Recognition of the DnaJC11 J domain by a nanobody

A cysteine sat among the aromatic and charged side chains of a largely helical site on the J domain of mouse DnaJ homolog subfamily C member 11. This domain was the target of a nanobody, which was edited by a script. Structures and binding effects alike were predicted by computation, and none was measured in an experiment.

Target sequence: DYYSLLNVRREASSEELKAAYRRLCMLYHPDKHRDPELKSQAERLFNLVHQAYEVLSDPQTRAIYDIYG

Starting nanobody: QVQLVETGGGLVQAGGSLRLSCAASGRSIRNYDMAWFRQAPGTEREFVALIDSDGRTKYADSVKGRFVISRDNDKNMAYLQMNSLKSEDTAIYYCGAWRSPGGLMLESESIYNYWGQGTQVTVSS

Computed backbone of the complex, before any changes:
């Protein structure tokens, strides 16, 4: 669930979505991690968070997601 | 969702110039950071330059002062002007994009979710 990935409620505003996305990017971007295992895990989470934000940040794709998943 | 196509590569003599173009489609690039990476045979893809959605730029040390990245959001294009080319600049050049929240300006290739197929730049002596 994209809302769960961003750690926000389904009713989150565009501003709340952007703020959540920014926080998660700062935590998980690969440039922050030197340990190869942690870096690989961070890369996977970063890509999932990015996918969630790509869909939820646009009103049309968000509306489609809310209906069809 | 965002498709990227690079053009402008070719063969050029050392000291010469080339301008690479990255045409984006599918979505406007206005909310994306755009970057150029390059890969020579037997090497990993390395960062060259990026330009964020606000127009701020960052360059690898090896290209500072010689390369200029730019964007034209109205045309959905990013560009890399390459001047004073050296044989060491020979590589396939890739355009990358990611939907940035702003203010991070990240250089790792794993940040970028969308890639073009690349354009070859060959610098002869």
């Amino acid at each position: 669930d994209y809302y769960s990935l961003l750690n926000v409620r389904r009713e989150a505003s565009s501003e709340e979505l952007k703020a959540a996305y920014r926080r998660l990017c700062m935590l998980y971007h690969p440039d922050k991690h030197r340990d190869p295992e942690l870096k690989s895990q961070a890369e996977r989470l970063f890509n999932l968070v990015h996918q969630a934000y790509e869909v939820l940040s646009d009103p049309q794709t968000r509306a489609i997601y809310d209906i069809y998943g | 969702q965002v498709q990227l196509v690079e053009t402008g590569g070719g063969l050029v003599q050392a000291g010469g110039s080339l301008r690479l173009s990255c045409a984006a489609s599918g979505r406007s690039i206005r909310n994306y950071d755009m970057a150029w990476f390059r890969q020579a045979p037997g090497t990993e893809r390395e960062f060259v330059a990026l330009i964020d959605s606000d127009g701020r730029t960052k360059y690898a040390d090896s290209v500072k002062g010689r390369f200029v990245i730019s964007r034209d959001n109205d045309k959905n294009m990013a560009y890399l002007q390459m001047n004073s080319l050296k044989s060491e600049d020979t590589a396939i050049y890739y355009c990358g994009a990611w939907r940035s929240p702003g203010g991070l300006m990240l250089e790792s290739e794993s940040i970028y979710n969308y890639w073009g197929q690349g354009t070859q730049v060959t610098v002869s002596s």

Residues are numbered sequentially along each chain, without an antibody numbering scheme. The nanobody's CDR3 loop made most of the modelled interface, including contacts with the target's Cys25, while Arg27 and Tyr32 of CDR1 engaged the target's Glu54. Each design was built from and compared with the best so far, called the reference, which at first was the starting nanobody. All edits were in the nanobody, and in CDR3 unless noted.

Ser108Tyr/Ser110Met was predicted to be tolerated, with no clear gain. Ser108 had only grazed the target, whereas tyrosine lay against target His29 and Pro30 and hydrogen-bonded to the Cys25 backbone. Methionine gave up serine's hydrogen bond to target Glu43 but packed against that residue, Tyr28, Ala42 and Phe46. Elsewhere contacts were both made and broken, with nanobody Trp98 leaving target Phe46, so gains and losses may have cancelled. The reference was kept.

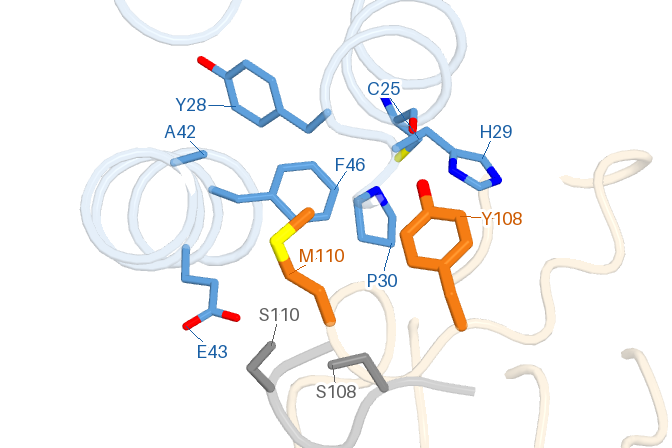
Ser108Tyr/Ser110Met near target His29, Pro30, Glu43 and Phe46, with old side chains gray, new ones orange and target residues blue. Throughout, dashed lines are the polar contacts of just the one model drawn; the text goes by what most predictions agree on, which may be fewer bonds.

Pro101Trp/Ser110Leu was a far poorer predicted binder. Pro101 had nestled against target Tyr21, Arg22 and Cys25, and Ser110 had hydrogen-bonded to target Glu43. The variant could not be placed reliably. Tryptophan may have been too large for the proline's niche, but leucine also removed a hydroxyl, and the effects could not be separated.

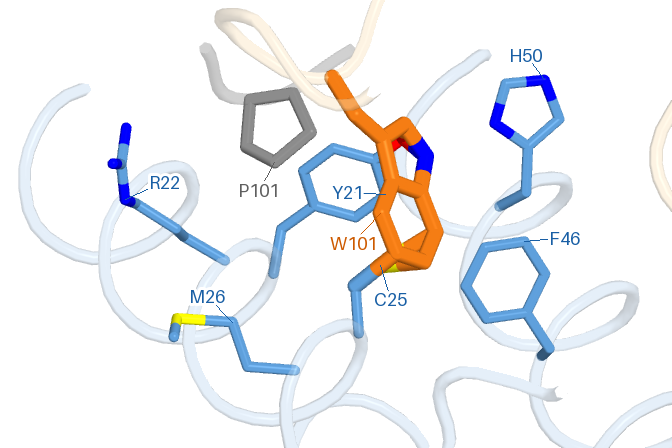
Pro101Trp with target Tyr21, Arg22, Cys25 and Met26.

Tyr32Arg/Leu104Trp was predicted to bind worse. Tyr32, in CDR1, had hydrogen-bonded to target Glu54, and Leu104 had rested on target Met26. Arginine could in principle pair with the glutamate, but no dependable pose emerged to show this, or to show whether the bulky tryptophan fitted.

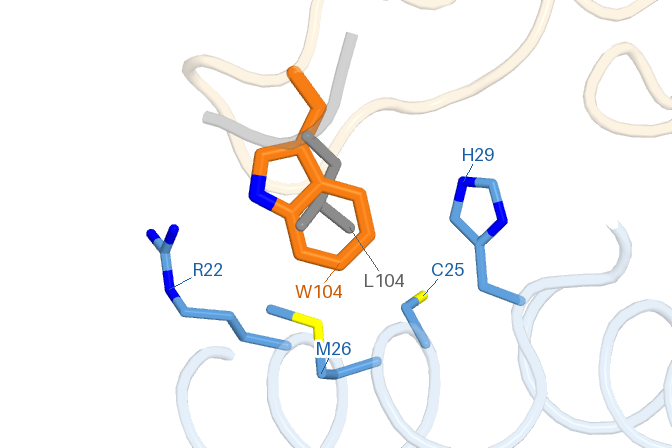
Leu104Trp with target Arg22, Cys25, Met26 and His29.

Ser108Asp/Tyr114Gln was predicted to be damaging. Tyr114 had lain against target His50 and Glu54 and hydrogen-bonded to the latter, and glutamine offered no ring for such packing. Aspartate placed a negative charge where serine had brushed target Pro30 and the acidic Asp31. Both were plausible costs, although the pose was too uncertain to confirm either.

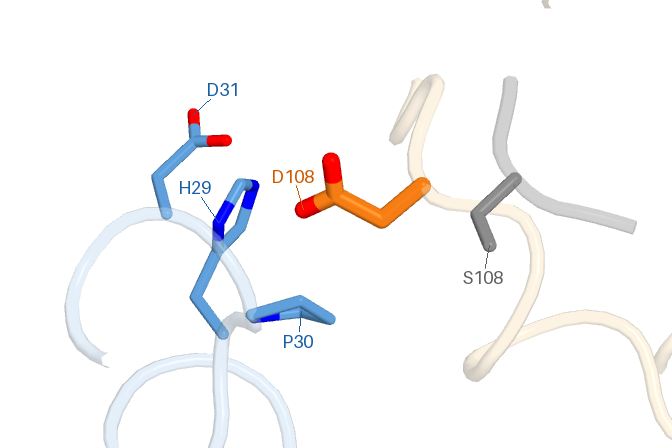
Ser108Asp with target His29, Pro30 and Asp31.

Pro101Gln/Ser108His was predicted to bind much more weakly, and its position on the target was unresolved. Ser108 had little contact to lose. Glutamine, however, replaced the compact ring that met target Tyr21, Arg22 and Cys25, and may have loosened the loop, since proline restricts the backbone.

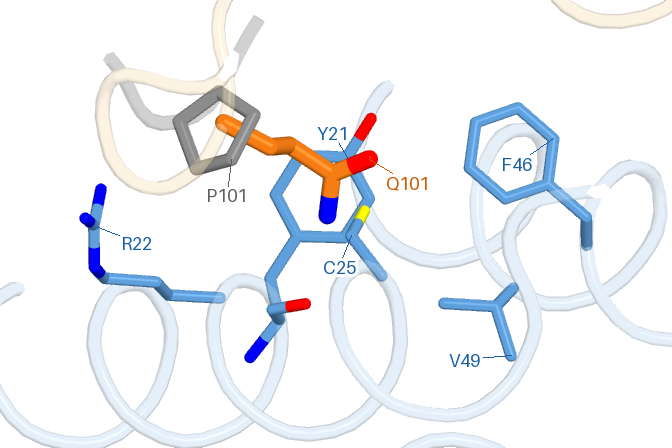
Pro101Gln, laid onto the earlier design's pose, with target Tyr21, Arg22 and Cys25.

Pro101Arg/Leu104Met was also predicted to bind far worse, without a trustworthy pose. Methionine was a mild substitute for the leucine on target Met26, whereas arginine brought a long, positive side chain toward target Arg22. Large losses with aromatic, polar and charged replacements suggested a need for Pro101, though it was never changed alone.

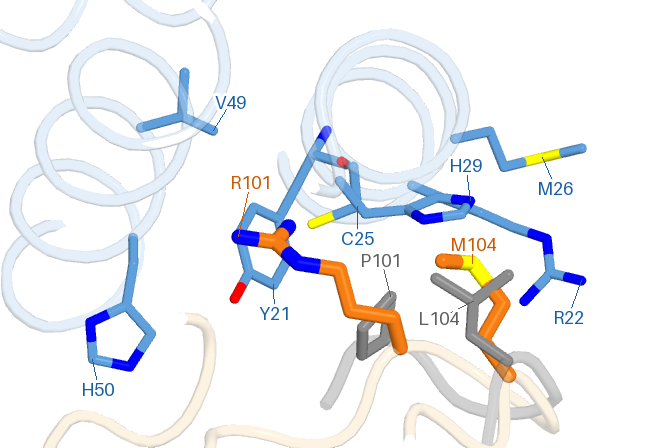
Pro101Arg/Leu104Met, laid onto the earlier design's pose, with target Tyr21, Arg22, Cys25 and Met26.

Gly102Asp/Ile111Ser was a poorer predicted binder and had no well-defined pose. The Gly102 backbone had hydrogen-bonded to target Arg22, and Ile111 had covered target His29, Pro30 and Phe46. Serine was probably too small and polar for that patch, and aspartate may have disfavored a backbone shape open to glycine.

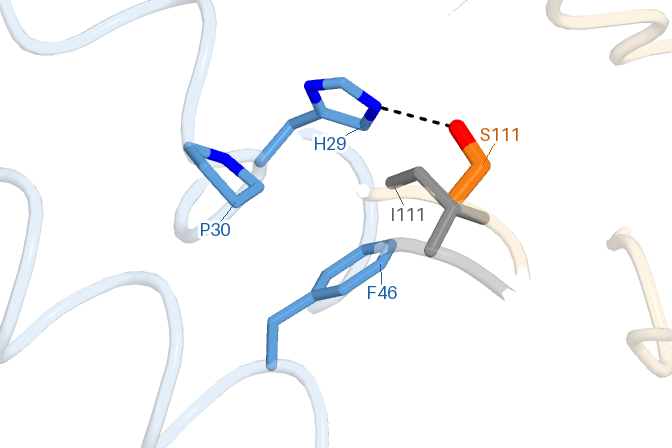
Ile111Ser with target His29, Pro30 and Phe46.

Leu104Phe/Glu107Ser was predicted to bind about as well as the reference, which stayed in place. Phenylalanine extended leucine's contact with target Met26 to Arg22, Cys25 and His29. Position 107 lost its backbone hydrogen bond to target Asp31, which bonded to nanobody Ser108 instead. There was apparently room for a ring at 104, but the pair brought no net benefit.

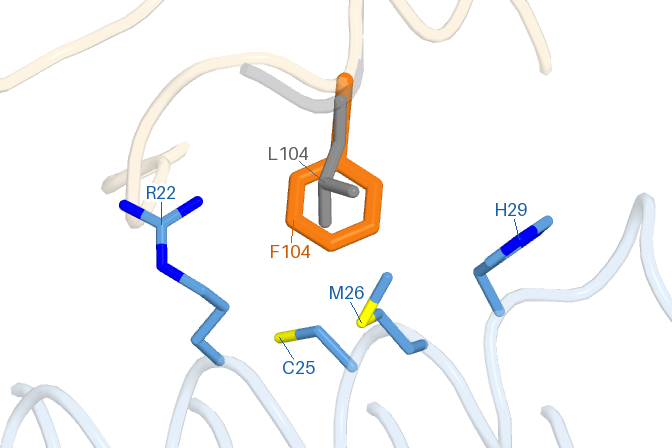
Leu104Phe with target Arg22, Cys25, Met26 and His29.

Arg99Tyr/Gly102Glu was predicted to be severely damaging. Arg99 had packed against target Tyr53, hydrogen-bonded to Ser57 and made a backbone hydrogen bond with Tyr21. No reliable pose showed whether tyrosine could do the same. As with aspartate, an acid at 102 failed to improve the design despite the nearby target Arg22.

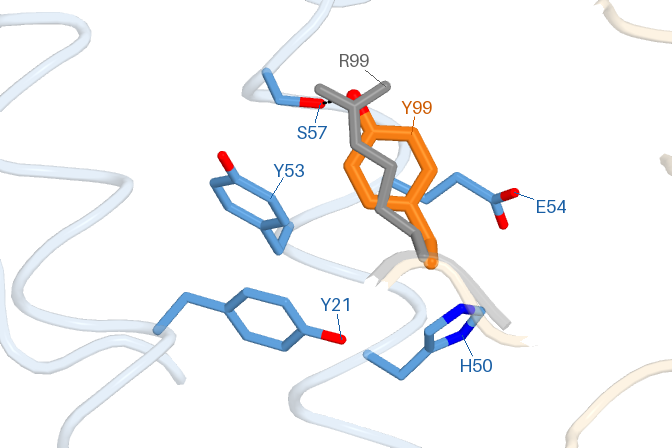
Arg99Tyr with target Tyr21, His50, Tyr53, Glu54 and Ser57.

Ser100Tyr/Tyr114Ile was a much poorer predicted binder, and its placement was uncertain. Ser100 had only skimmed target Tyr21, but a large ring there may have crowded the adjoining loop residues. Isoleucine could supply neither the flat face nor the hydroxyl that Tyr114 had presented to target His50 and Glu54.

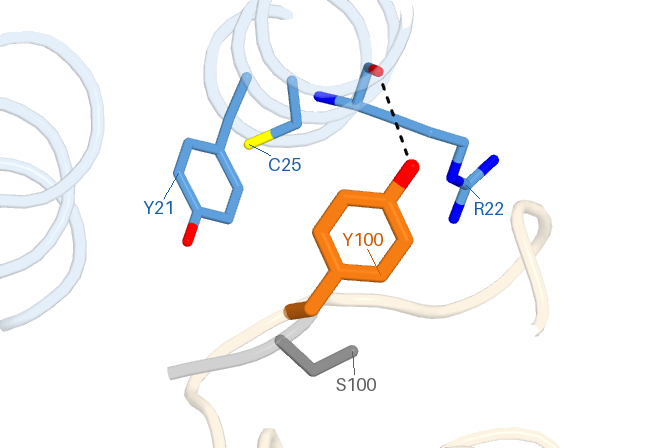
Ser100Tyr with target Tyr21, Arg22 and Cys25.

Leu104Met/Asn113Val was predicted to bind far more tightly and became the reference. Methionine kept leucine's contact with target Met26 and added Cys25. Valine gave up asparagine's hydrogen bonds to target Asn47 and His50 but still packed against His50. Nanobody Arg99 now also leaned on that histidine, while Ile111 left target Pro30. Polar groups pay a price for leaving water, so a small hydrophobic residue may have suited position 113 better, although this design could not apportion the credit.

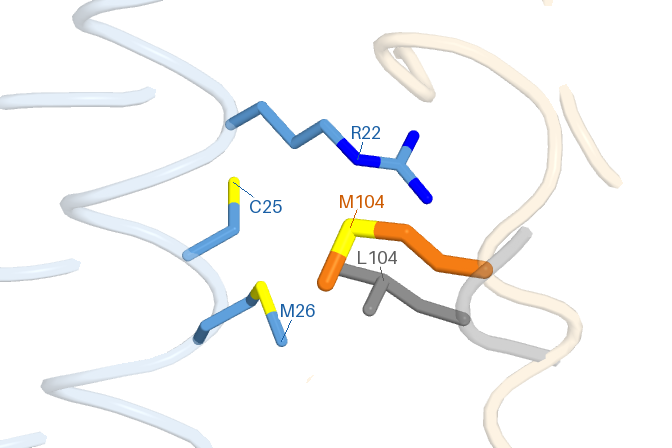
Leu104Met with target Arg22, Cys25 and Met26.

Gly102Leu/Leu106Phe was predicted to bind far worse than this new reference, and no convincing pose was found. Leu106 had been only in light contact with target His29 and Asp31, while Gly102 had made the backbone bond to target Arg22. Hydrophobic and acidic replacements of the glycine had now both accompanied losses, which suggested that the loop there favored having no side chain.

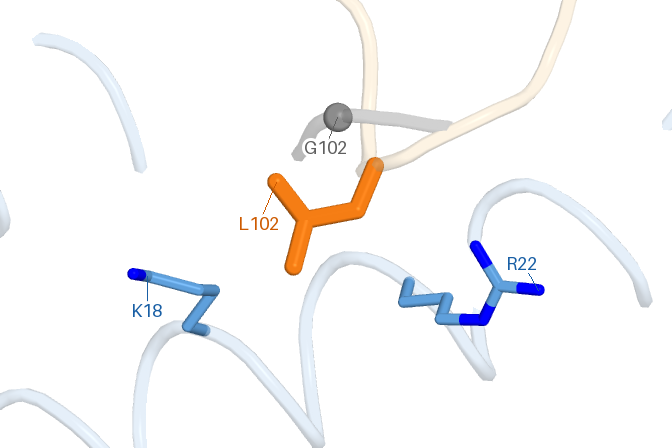
Gly102Leu with target Lys18 and Arg22.

Gly103Tyr/Glu107His was predicted to be tolerated but did not displace the reference. Gly103 had scarcely reached target Arg22, and tyrosine hydrogen-bonded to it through the backbone rather than the new side chain. Histidine made no lasting contact where glutamate had grazed target Asp31. Both positions seemed permissive.

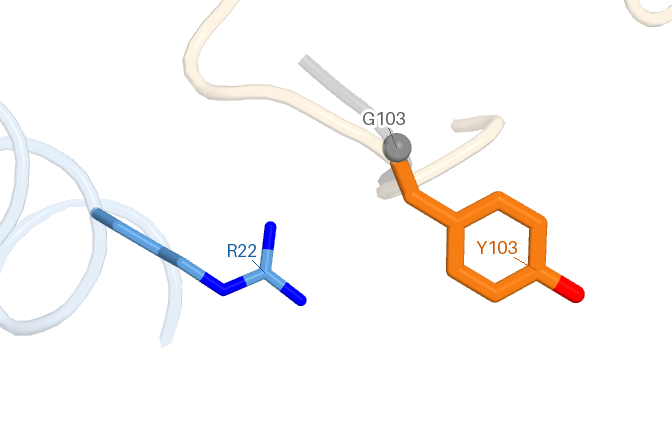
Gly103Tyr with target Arg22.

Arg99Tyr/Tyr114Arg was predicted to bind more weakly. Tyr99 preserved arginine's backbone bonds to target Tyr21 and His50, its packing on His50, Tyr53 and Glu54, and its hydrogen bond to Ser57. Arg114 stayed against target His50 and formed a salt bridge with Glu54, replacing tyrosine's hydrogen bond and packing there. These similar contacts did not readily explain the loss.

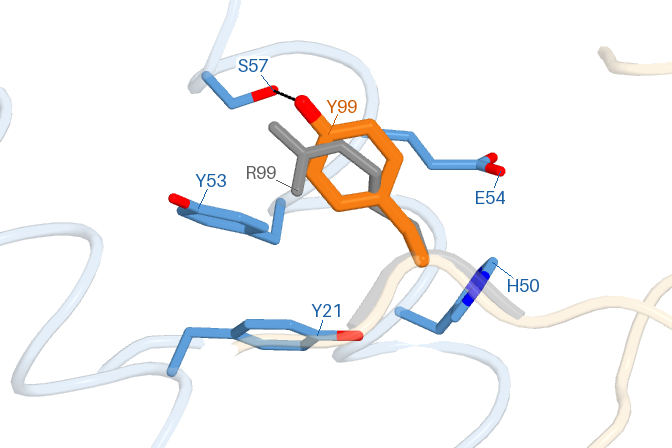
Arg99Tyr with target Tyr21, His50, Tyr53, Glu54 and Ser57.

Arg99Asn/Tyr114Thr was a far poorer predicted binder. Asparagine kept the backbone bonds and the packing on target His50 and Tyr53, but hydrogen-bonded to Glu54 instead of Ser57. Threonine made no steady contact, leaving tyrosine's interactions with target His50 and Glu54 unreplaced. The shorter side chains probably covered this helix less well, and new contacts from nanobody Trp98 and Ile111 did not compensate.

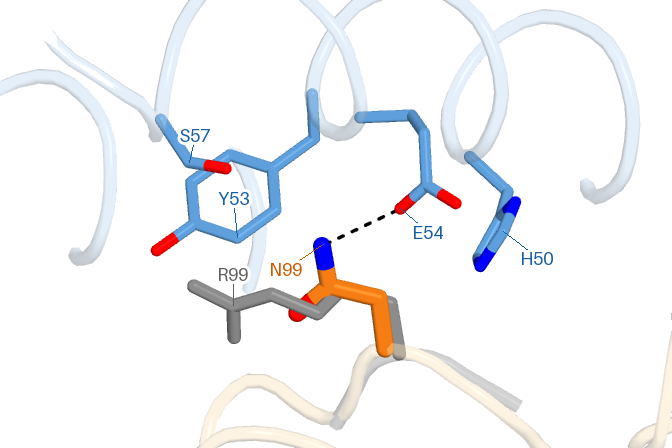
Arg99Asn with target His50, Tyr53, Glu54 and Ser57.

Met104Leu/Ser108Asn was a better predicted binder and became the reference. The restored leucine packed against target Arg22 and Met26, where methionine had met Cys25 and Met26. Asparagine, unlike the barely engaged serine, lay against target His29 and hydrogen-bonded to it, while nanobody Ser110 lost its bond to target Glu43. The reversion indicated that Met104 was not required for the improved prediction.

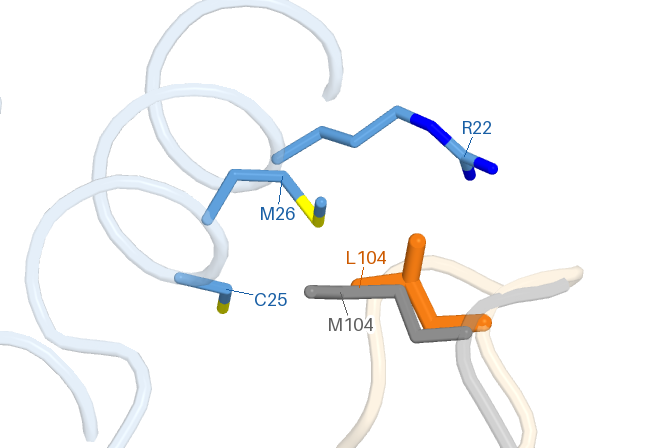
Met104Leu with target Arg22, Cys25 and Met26.

This design was the best overall. It differed from the start only by Ser108Asn/Asn113Val and was predicted to bind far better, although its interface was modelled with only moderate confidence.

Final nanobody: QVQLVETGGGLVQAGGSLRLSCAASGRSIRNYDMAWFRQAPGTEREFVALIDSDGRTKYADSVKGRFVISRDNDKNMAYLQMNSLKSEDTAIYYCGAWRSPGGLMLENESIYVYWGQGTQVTVSS

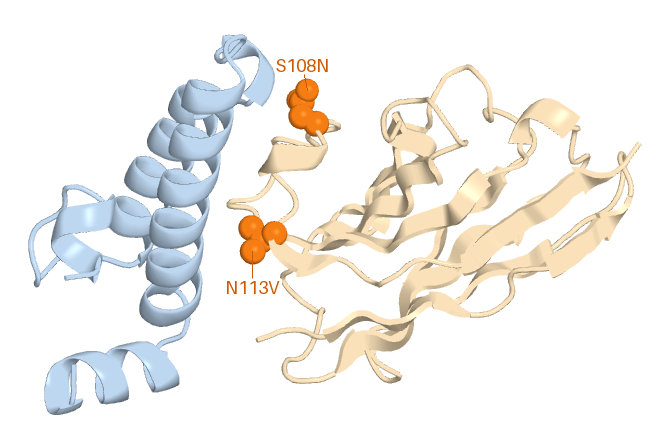
The final complex, with the target pale blue, the nanobody pale orange and the side chains of Ser108Asn/Asn113Val as orange spheres.

For this target, the predictions favored hydrophobic cover for its Phe46 and His50: nanobody Trp98 and the compact Val113 met both, and Ile111 added to the packing on Phe46. The target's Tyr21, Arg22 and Cys25 appeared best served by a rigid Pro101 followed by Gly102. The helix bearing target His50, Tyr53, Glu54 and Ser57 favored the long Arg99 and the aromatic Tyr114, with Tyr32 also hydrogen-bonding to Glu54. A hydrophobic residue such as leucine at nanobody position 104 suited target Met26, and a neutral polar asparagine at 108 suited target His29.

Nanobody positions 103 and 107 appeared to allow variation. The predictions argued against replacing Pro101, Gly102, Arg99 or Tyr114, making position 111 small and polar, or expecting extra bulk and charge pairs to help by themselves. Because edits always came in pairs, each of these preferences remained an inference.